ClpS is an adapter protein that delivers substrates to the ATP-dependent Clp protease, and the version targeted here came from Actinomycetota. The site combined aromatic and small nonpolar residues on its helices with neighboring loops that offered side chains and exposed backbone.

Target sequence: MTTPVEQEWTQADAVGAELGAEDKPWQTLVWNDPVNLMGYVTYVFQKLFGYSKDQATKLMLDVHHKGRAIVSSGSKDKVEGDVAKLHAAGLWATMQRSS

Starting sequence of the 84-residue minibinder: SDELGDAEAAYAARVWEREYGNAPSPAFQALMREHQRIMVRLKADPDSEELPEQLFDVHQRMYKLSKREGFRFWAVMRRIEAAQ

A model of the two together, with the target as the first chain:
């Protein structure tokens, strides 16, 4: 199959890839909700995550037009907190691992 | 008007009872009425710079009360709004 050098390099890459996949951050998703108004969603993104108006508007338009947007990422605990803040703001939010 | 908000809040309370078997507390019902009045104003003035903050504040208060009363604010609010 491979030379011993290539096989060793490949094994090291595979271990690194698995650790990288396991270490990848979690993501916070906000989903389109037909009852939430676009100006409010933009406001919430600025209020909770400190986005500029232009950045928050872009994310809001992704929610509106693409059905969802990733609005934050980080450790599981951080993203759980972000999802809770979004729920308290009345937005439909979930979390997932970045894969 | 207050009467429009009250009628919509009464409908929302019936959705609540169907989903959870209990009426929401009087305190939560008052917040539901305030929320509905803000939503009506936002639909009429989508570019308001002041109403988003008021809505955020009402949502925070409803969320905190929902935790004290043991129900899921997010799920209830989505069902109430979807029924309208």
């Amino acid at each position: 199959m491979t030379t011993p050098v290539e096989q060793e390099w490949t094994q090291a890459d595979a271990v690194g890839a698995e650790l990288g996949a396991e270490d990848k951050p979690w993501q916070t998703l906000v989903w389109n909700d037909p009852v939430n108004l676009m100006g409010y969603v933009t406001y919430v993104f600025q209020k909770l995550f400190g986005y500029s108006k232009d950045q928050a508007t872009k994310l809001m338009l992704d929610v509106h037009h693409k059905g969802r947007a990733i609005v934050s990422s980080g450790s599981k605990d951080k993203v759980e907190g972000d999802v809770a803040k979004l729920h308290a703001a009345g937005l439909w939010a979930t979390m997932q691992r970045s894969s | 008007s207050d009467e429009l908000g009250d009628a919509e809040a009464a409908y929302a309370a019936r959705v609540w009872e169907r989903e959870y078997g209990n009426a929401p507390s009087p305190a939560f019902q008052a917040l539901m009425r305030e929320h509905q009045r803000i939503m009506v104003r936002l639909k009429a003035d989508p570019d308001s710079e002041e109403l988003p903050e008021q809505l955020f504040d009402v949502h925070q208060r409803m969320y905190k009360l929902s935790k004290r009363e043991g129900f899921r604010f997010w799920a209830v609010m989505r069902r109430i709004e979807a029924a309208q």

The binder's third helix lay across target Tyr40, Tyr43 and the stretch from His87 to Gly90, while its fourth helix reached the loops around target Asp33 and Trp92. All structures and outcomes here were predictions, with no affinity measurements behind them.

The first variant changed binder Leu55 to Asp and Phe56 to Trp, both in the third helix. The leucine had rested on target Tyr40, and the phenylalanine among target Tyr43, Lys47, Leu48 and Ala89. The pair underperformed the start in silico. Those contacts survived and the tryptophan added target Val44, but binder His59 lost its hydrogen bond to the backbone of target Ala89. Either the charge beside an aromatic ring or the extra bulk could have been responsible.

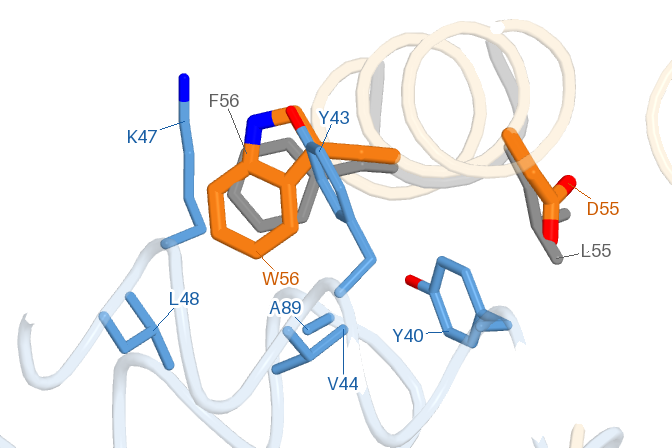
Leu55 to Asp and Phe56 to Trp near target Tyr40, Tyr43 and Lys47, with old side chains gray, new ones orange and target residues blue. Here and below, any dashes link polar atoms that lie close in one sampled model; the text goes by what most predictions agree on, which may be fewer bonds.

Next came Pro52 to Gln in the binder's third helix and Trp74 to Met in its fourth. The proline had touched target Tyr43, while the tryptophan had met target His87, Leu91 and Trp92 and hydrogen-bonded to the Leu91 backbone. Together the replacements were predicted to improve binding, and both were carried forward. Gln52 reached target Tyr40 as well as Tyr43, and Met74 lay against target His87, Gly90 and Leu91 without that hydrogen bond. Flexible side chains may have fitted better, though neither could be credited separately.

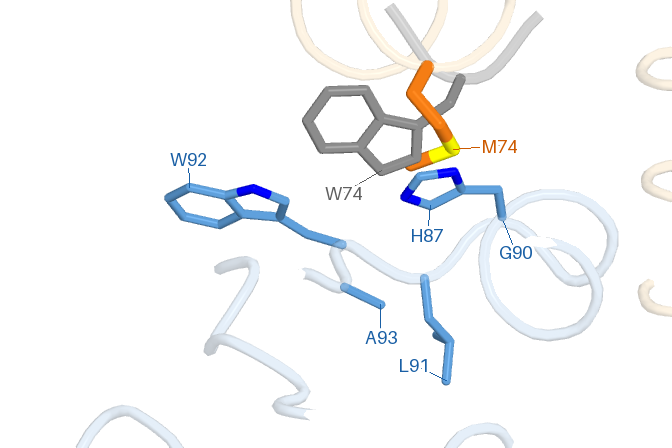
Trp74 to Met beside target His87, Gly90, Leu91 and Trp92.

Binder Asn22 to Val, in a loop, and Arg79 to Ala, in the fourth helix, altered residues with no lasting hold on ClpS. The variant performed on a par with the best design so far in silico and was not kept. Neither new side chain engaged the target, which probably explained the result, although binder Met74 slipped away from target Gly90 and Leu91.

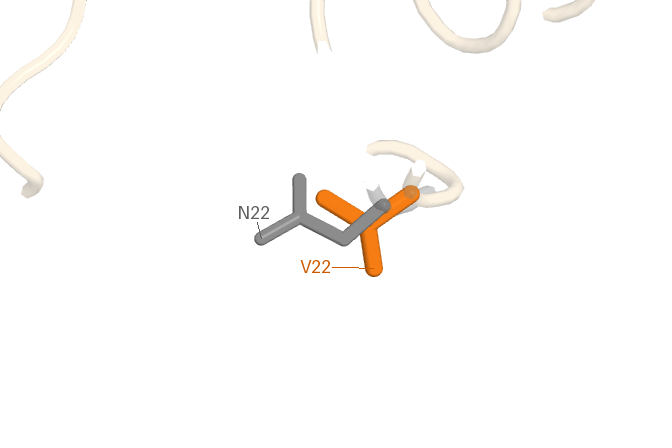
Asn22 to Val, with no target residue near enough to be drawn.

Binder Gln52 to Phe put a ring where the glutamine had met target Tyr40 and Tyr43. Predicted binding hardly changed, so glutamine stayed. The phenylalanine touched both tyrosines and also target Gly39, suggesting that more contact here was not in itself a benefit.

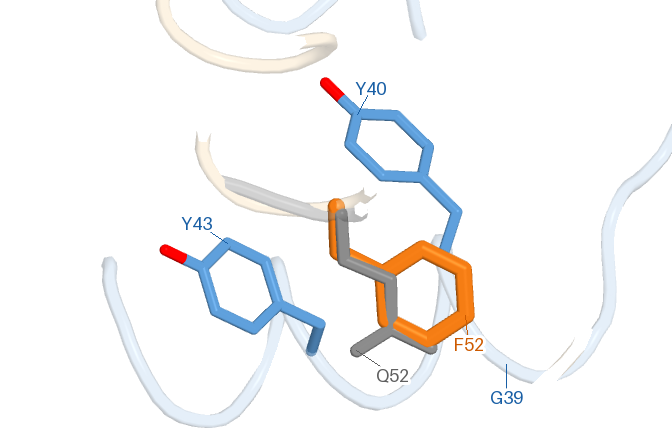
Gln52 to Phe beside target Gly39, Tyr40 and Tyr43.

Another variant combined binder Phe56 to Gln with Gln60 to Leu, one helical turn apart. Phe56 had occupied the patch around target Tyr43 and Leu48, and Gln60 had hydrogen-bonded to the backbone of target Ala88. The combination was computed to be strongly unfavorable. No reliable bound arrangement emerged, so new contacts could not be assigned. Lost aromatic packing, a lost side-chain hydrogen bond or both were plausible causes.

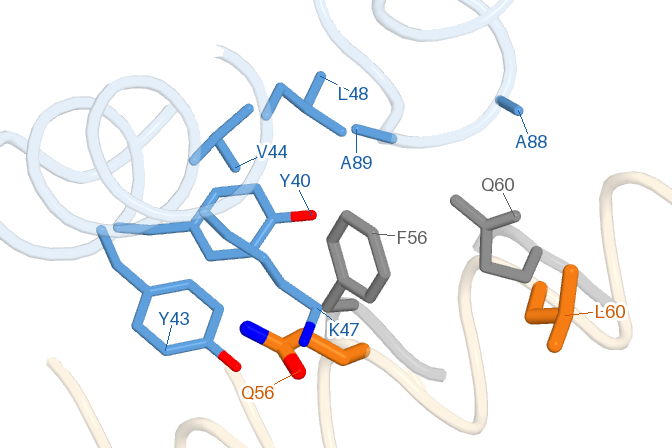
Phe56 to Gln and Gln60 to Leu, overlaid on the earlier design's pose near target Tyr43, Leu48 and Ala88.

Binder Phe56 to Glu, made alone, replaced the ring that sat among target Tyr43, Lys47, Leu48 and Ala89. It was predicted to impair binding severely. The glutamate formed a salt bridge with target Lys47 and a hydrogen bond to Tyr43, but left Leu48 and Ala89, and binder Gln60 lost a hydrogen bond to target Ala88. Stripping water from a carboxylate is costly, and the polar contacts apparently could not make up for that cost and the missing nonpolar packing.

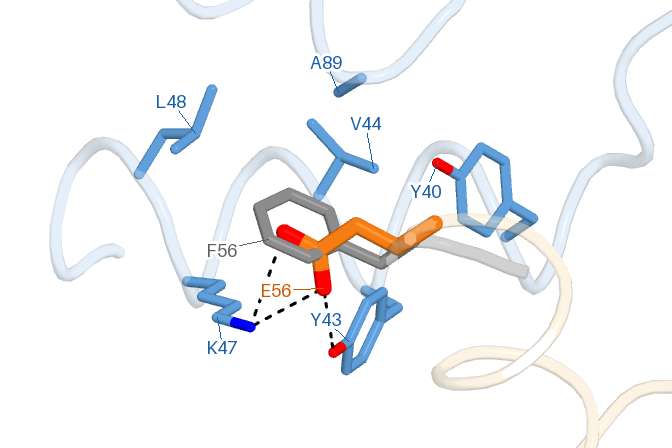
Phe56 to Glu among target Tyr40, Tyr43, Lys47 and Leu48.

In the fourth helix, binder Glu81 to Lys reversed a charge that had lain against target Val35 and near the likewise negative Asp33. The replacement was computed to be neutral and was set aside. The lysine kept the Val35 contact, formed a salt bridge with target Asp33 and hydrogen-bonded to the backbone of target Gly90. Competition from water may have left these interactions with little net value.

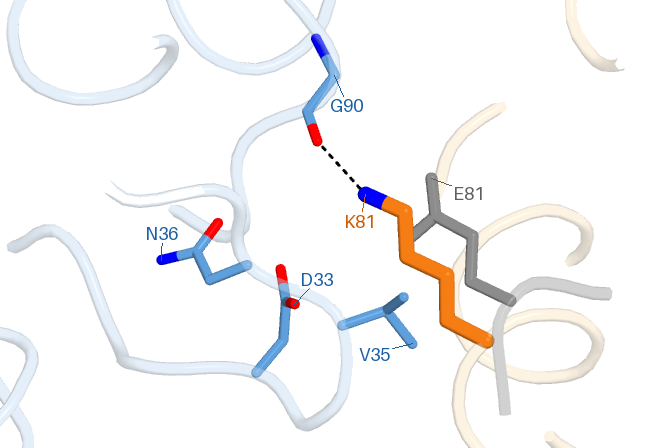
Glu81 to Lys near target Asp33, Val35 and Gly90.

Binder Arg78 to His shortened a fourth-helix side chain that had leaned on target Trp92. The variant roughly matched the best design so far in silico, and arginine was retained. The histidine made no persistent contact, implying that the Trp92 interaction mattered little in this pose.

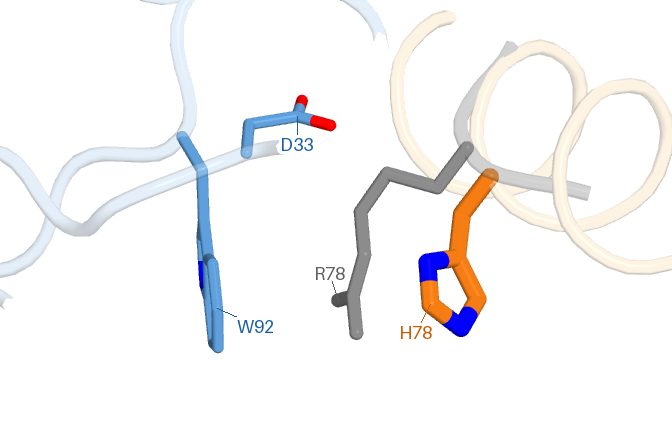
Arg78 to His near target Asp33 and Trp92.

Binder Phe56 to Val and Tyr63 to Ile exchanged two rings of the third helix for branched side chains. The first ring had covered the patch around target Leu48, and the second target His87 and Ala88. This variant underperformed by a wide margin in silico, and its placement on ClpS was uncertain. Both new residues offer less surface and favor helices only modestly, which may have contributed, but their effects could not be separated.

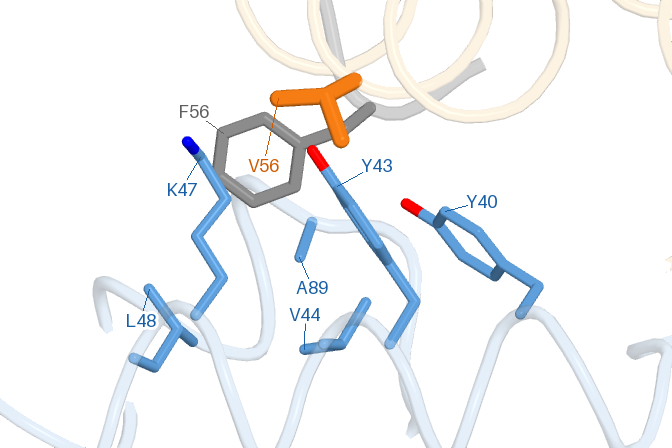
Phe56 to Val, superimposed on the earlier design's pose near target Tyr43, Lys47, Leu48 and Ala89.

Binder Gln52 to Phe was then paired with His59 to Tyr. The glutamine had touched target Tyr40 and Tyr43. The histidine, midway along the third helix, had contacted target Tyr40, Ala89 and Gly90, hydrogen-bonding to Tyr40 and the Ala89 backbone. Predicted binding stayed about level, and the pair was not adopted. Phe52 again added target Gly39, while Tyr59 kept the histidine's neighbors without its hydrogen bonds. The larger ring perhaps offset their loss.

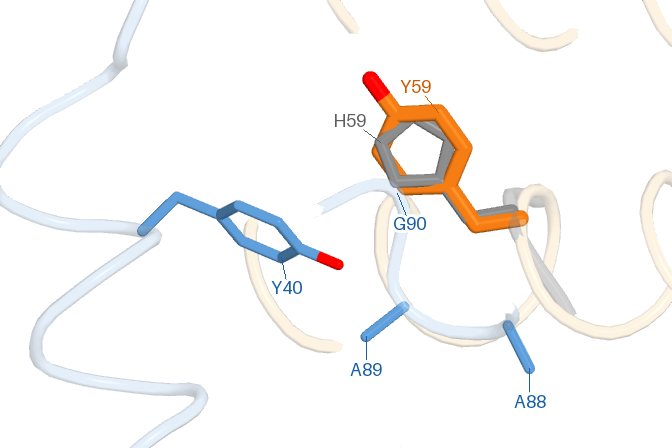
His59 to Tyr beside target Tyr40, Ala89 and Gly90.

Binder Glu49 to Ile, in the third helix, came with Arg78 to Trp. The glutamate had no regular partner on ClpS, whereas the arginine had touched target Trp92. The computed effect was highly unfavorable, and no dependable pose was found. Since histidine had been tolerated at position 78, tryptophan's bulk was a likelier cause than the loss of arginine, although Ile49 could not be excluded.

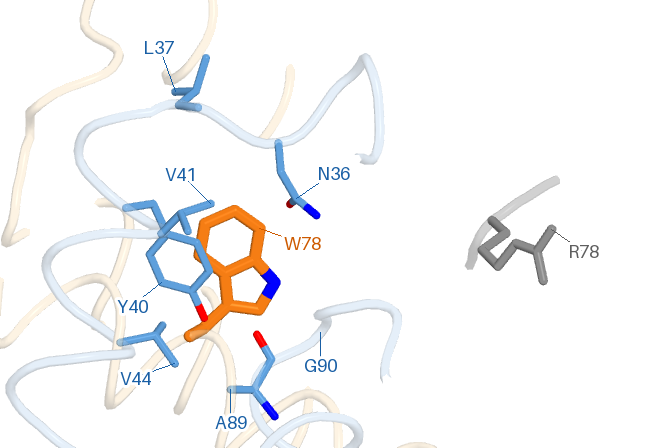
Arg78 to Trp, laid over the earlier design's pose with target Asn36, Leu37, Tyr40 and Gly90.

Binder Tyr63 to Arg placed a flexible, charged side chain where a ring had covered target His87 and Ala88. The replacement was predicted to impair binding. The arginine reached both residues, but binder Met74 lost touch with target His87. A flat ring probably suited this surface better and supported the neighboring packing.

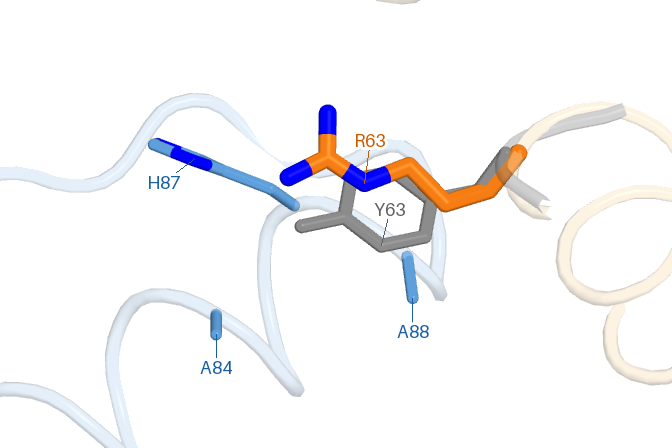
Tyr63 to Arg near target Ala84, His87 and Ala88.

Binder Leu55 to His changed the nonpolar residue resting on target Tyr40. In silico, it underperformed the best design so far. The new histidine still touched Tyr40, but binder His59 lost its packing and hydrogen bond there, along with its bond to the target Ala89 backbone. Both variants with a polar residue at position 55 had thus disturbed His59, suggesting that leucine helped seat its neighbor.

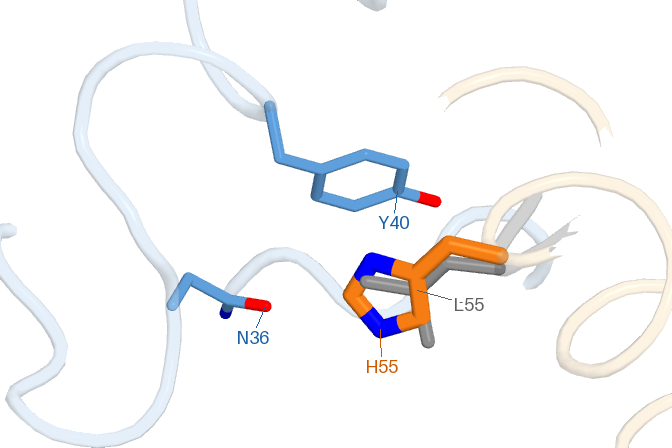
Leu55 to His beside target Asn36 and Tyr40.

Binder Glu53 to Ala trimmed a third-helix residue that had only grazed target Tyr43. It made no appreciable difference to predicted binding and was dropped. The alanine's contact was just as marginal, as expected of a position at the rim of the interface.

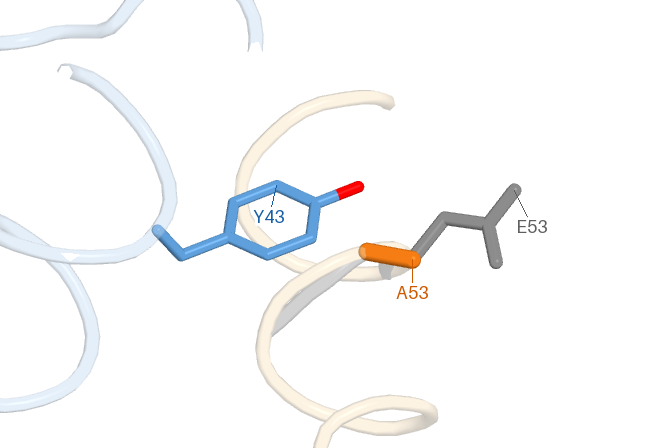
Glu53 to Ala near target Tyr43.

Binder His59 to Tyr was also made alone, replacing the residue that had hydrogen-bonded to target Tyr40 and the Ala89 backbone. This variant greatly outperformed the best design so far in silico and took its place. The tyrosine retained target Tyr40, Ala89 and Gly90 as neighbors and extended to Asn36, making both a packing contact and a hydrogen bond. The pose shifted too: binder Phe71 met target His87, binder Arg78 gained target Pro34, and binder Met74 moved from target His87, Gly90 and Leu91 to Val35.

The same tyrosine had brought no gain alongside Phe52. In the shifted pose, binder Gln52 hydrogen-bonded to the backbone of target Gly39, which a phenylalanine side chain cannot do, so the benefit may have required Gln52 and Tyr59 together.

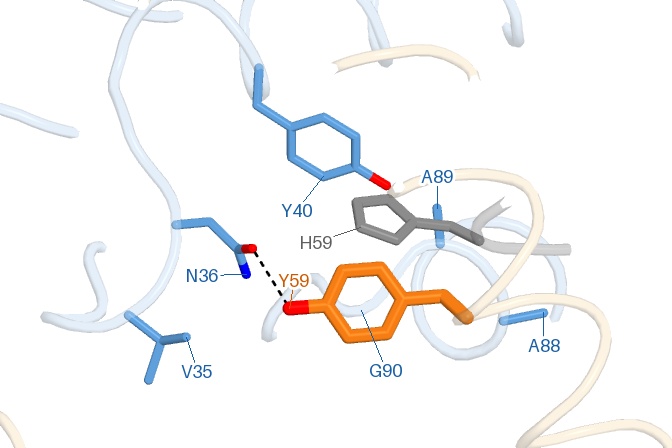
His59 to Tyr among target Asn36, Tyr40, Ala89 and Gly90.

On this background, binder Arg78 to Tyr replaced a side chain that now ran along target Asp33, Pro34, Val35 and Trp92. Binding was predicted to be greatly impaired, and the variant could not be placed with any certainty. A large, rigid ring may have been unable to follow the loop surface as arginine had, consistent with the earlier variant carrying tryptophan here.

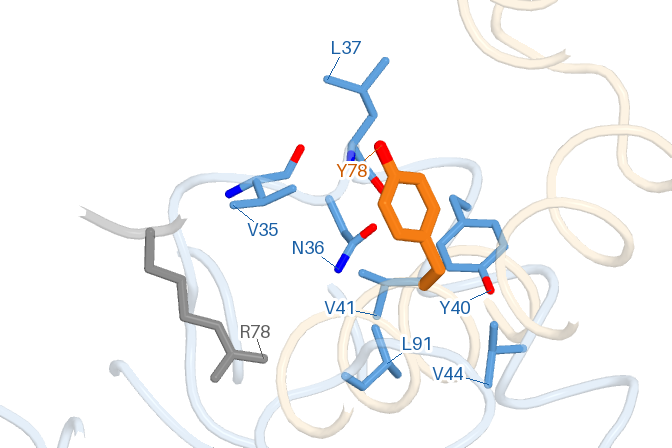
Arg78 to Tyr, overlaid on the earlier design's pose with target Val35, Asn36, Leu37 and Tyr40.

Binder Glu81 to Lys was repeated in the shifted pose, where the glutamate had touched target Pro34 and Val35. Again it was computed to be neutral and was not kept. The lysine held both contacts, while binder Met77 took over from Arg78 against target Val35. The sign of the charge seemed unimportant in either pose.

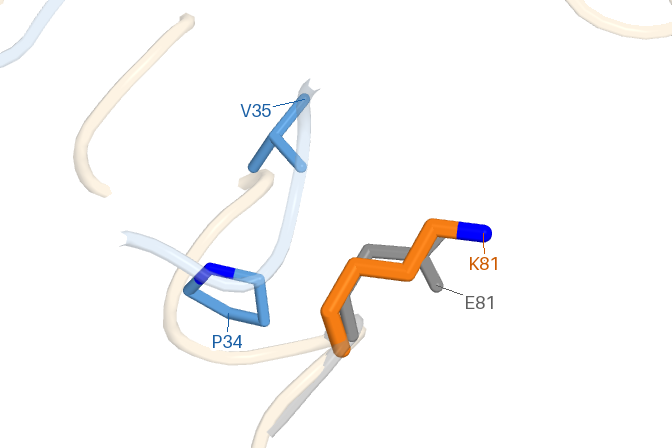
Glu81 to Lys beside target Pro34 and Val35.

Binder Gln52 to Val and Tyr63 to Thr shortened residues at opposite ends of the third helix's contact face. The glutamine had bonded to target Gly39 and touched Tyr40 and Tyr43, and the tyrosine had covered target His87 and Ala88. The pair was computed to be very unfavorable. Val52 kept both target tyrosines but lost the hydrogen bond, and Thr63 reached only target Ala88. Binder Glu53 settled against target Tyr43, Met74 returned to target His87 and Gly90, and the contacts that binder Phe71, Met74 and Arg78 had gained in the shift disappeared. Either replacement may have undermined the shifted pose.

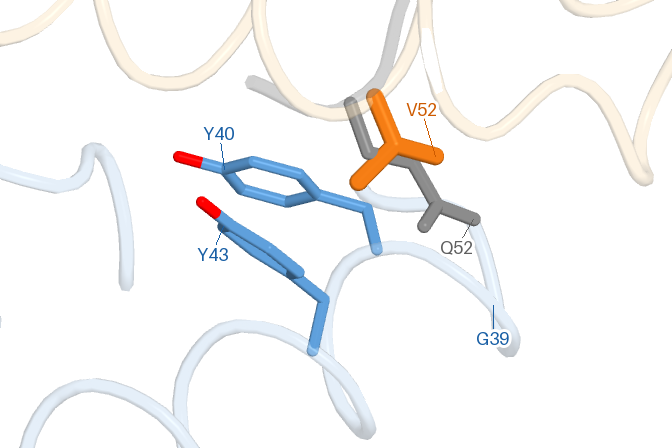
Gln52 to Val near target Gly39, Tyr40 and Tyr43.

The best design overall carried Pro52 to Gln, His59 to Tyr and Trp74 to Met, and it far outperformed the start in silico, with a confidently modelled interface.

Its sequence: SDELGDAEAAYAARVWEREYGNAPSPAFQALMREHQRIMVRLKADPDSEELQEQLFDVYQRMYKLSKREGFRFMAVMRRIEAAQ

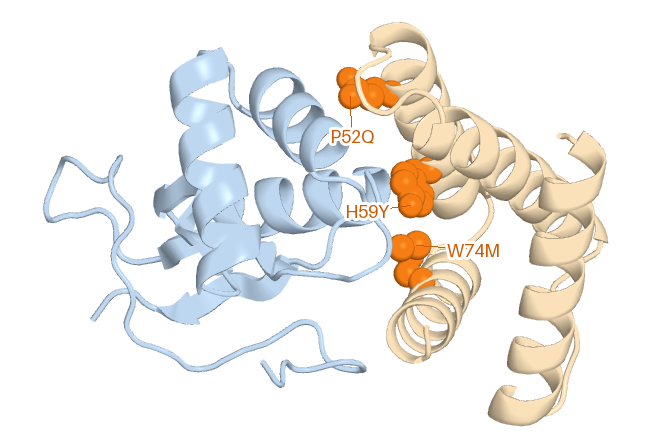
The whole final complex, with the target pale blue, the binder pale orange and side chains that differ from the start as orange spheres.

The predictions favored a binder whose third helix presented a largely aromatic and nonpolar face: Leu55 against target Tyr40, Phe56 among target Tyr43, Lys47, Leu48 and Ala89, and Tyr63 over target His87 and Ala88. The largest gain came from binder Tyr59, which was long enough to hydrogen-bond to target Asn36, and it appeared with glutamine rather than phenylalanine at position 52. Binder Gln52 and Gln60 supplied amides to the target backbone at Gly39 and Ala88, though Gln60 was never changed alone. On the fourth helix, the favored design laid flexible Met74 and Arg78 along the target's loops, while binder positions 22, 53, 79 and 81 tolerated the replacements tried.

The predictions argued against polar residues at binder position 55, charge at 56 or 63, and tyrosine at 78. Paired replacements also cast doubt on tryptophan at 56 or 78 and on small branched residues at 56 or 63. Added salt bridges brought no predicted gain, and ClpS appeared instead to prefer well-fitted rings supported by neutral hydrogen bonds.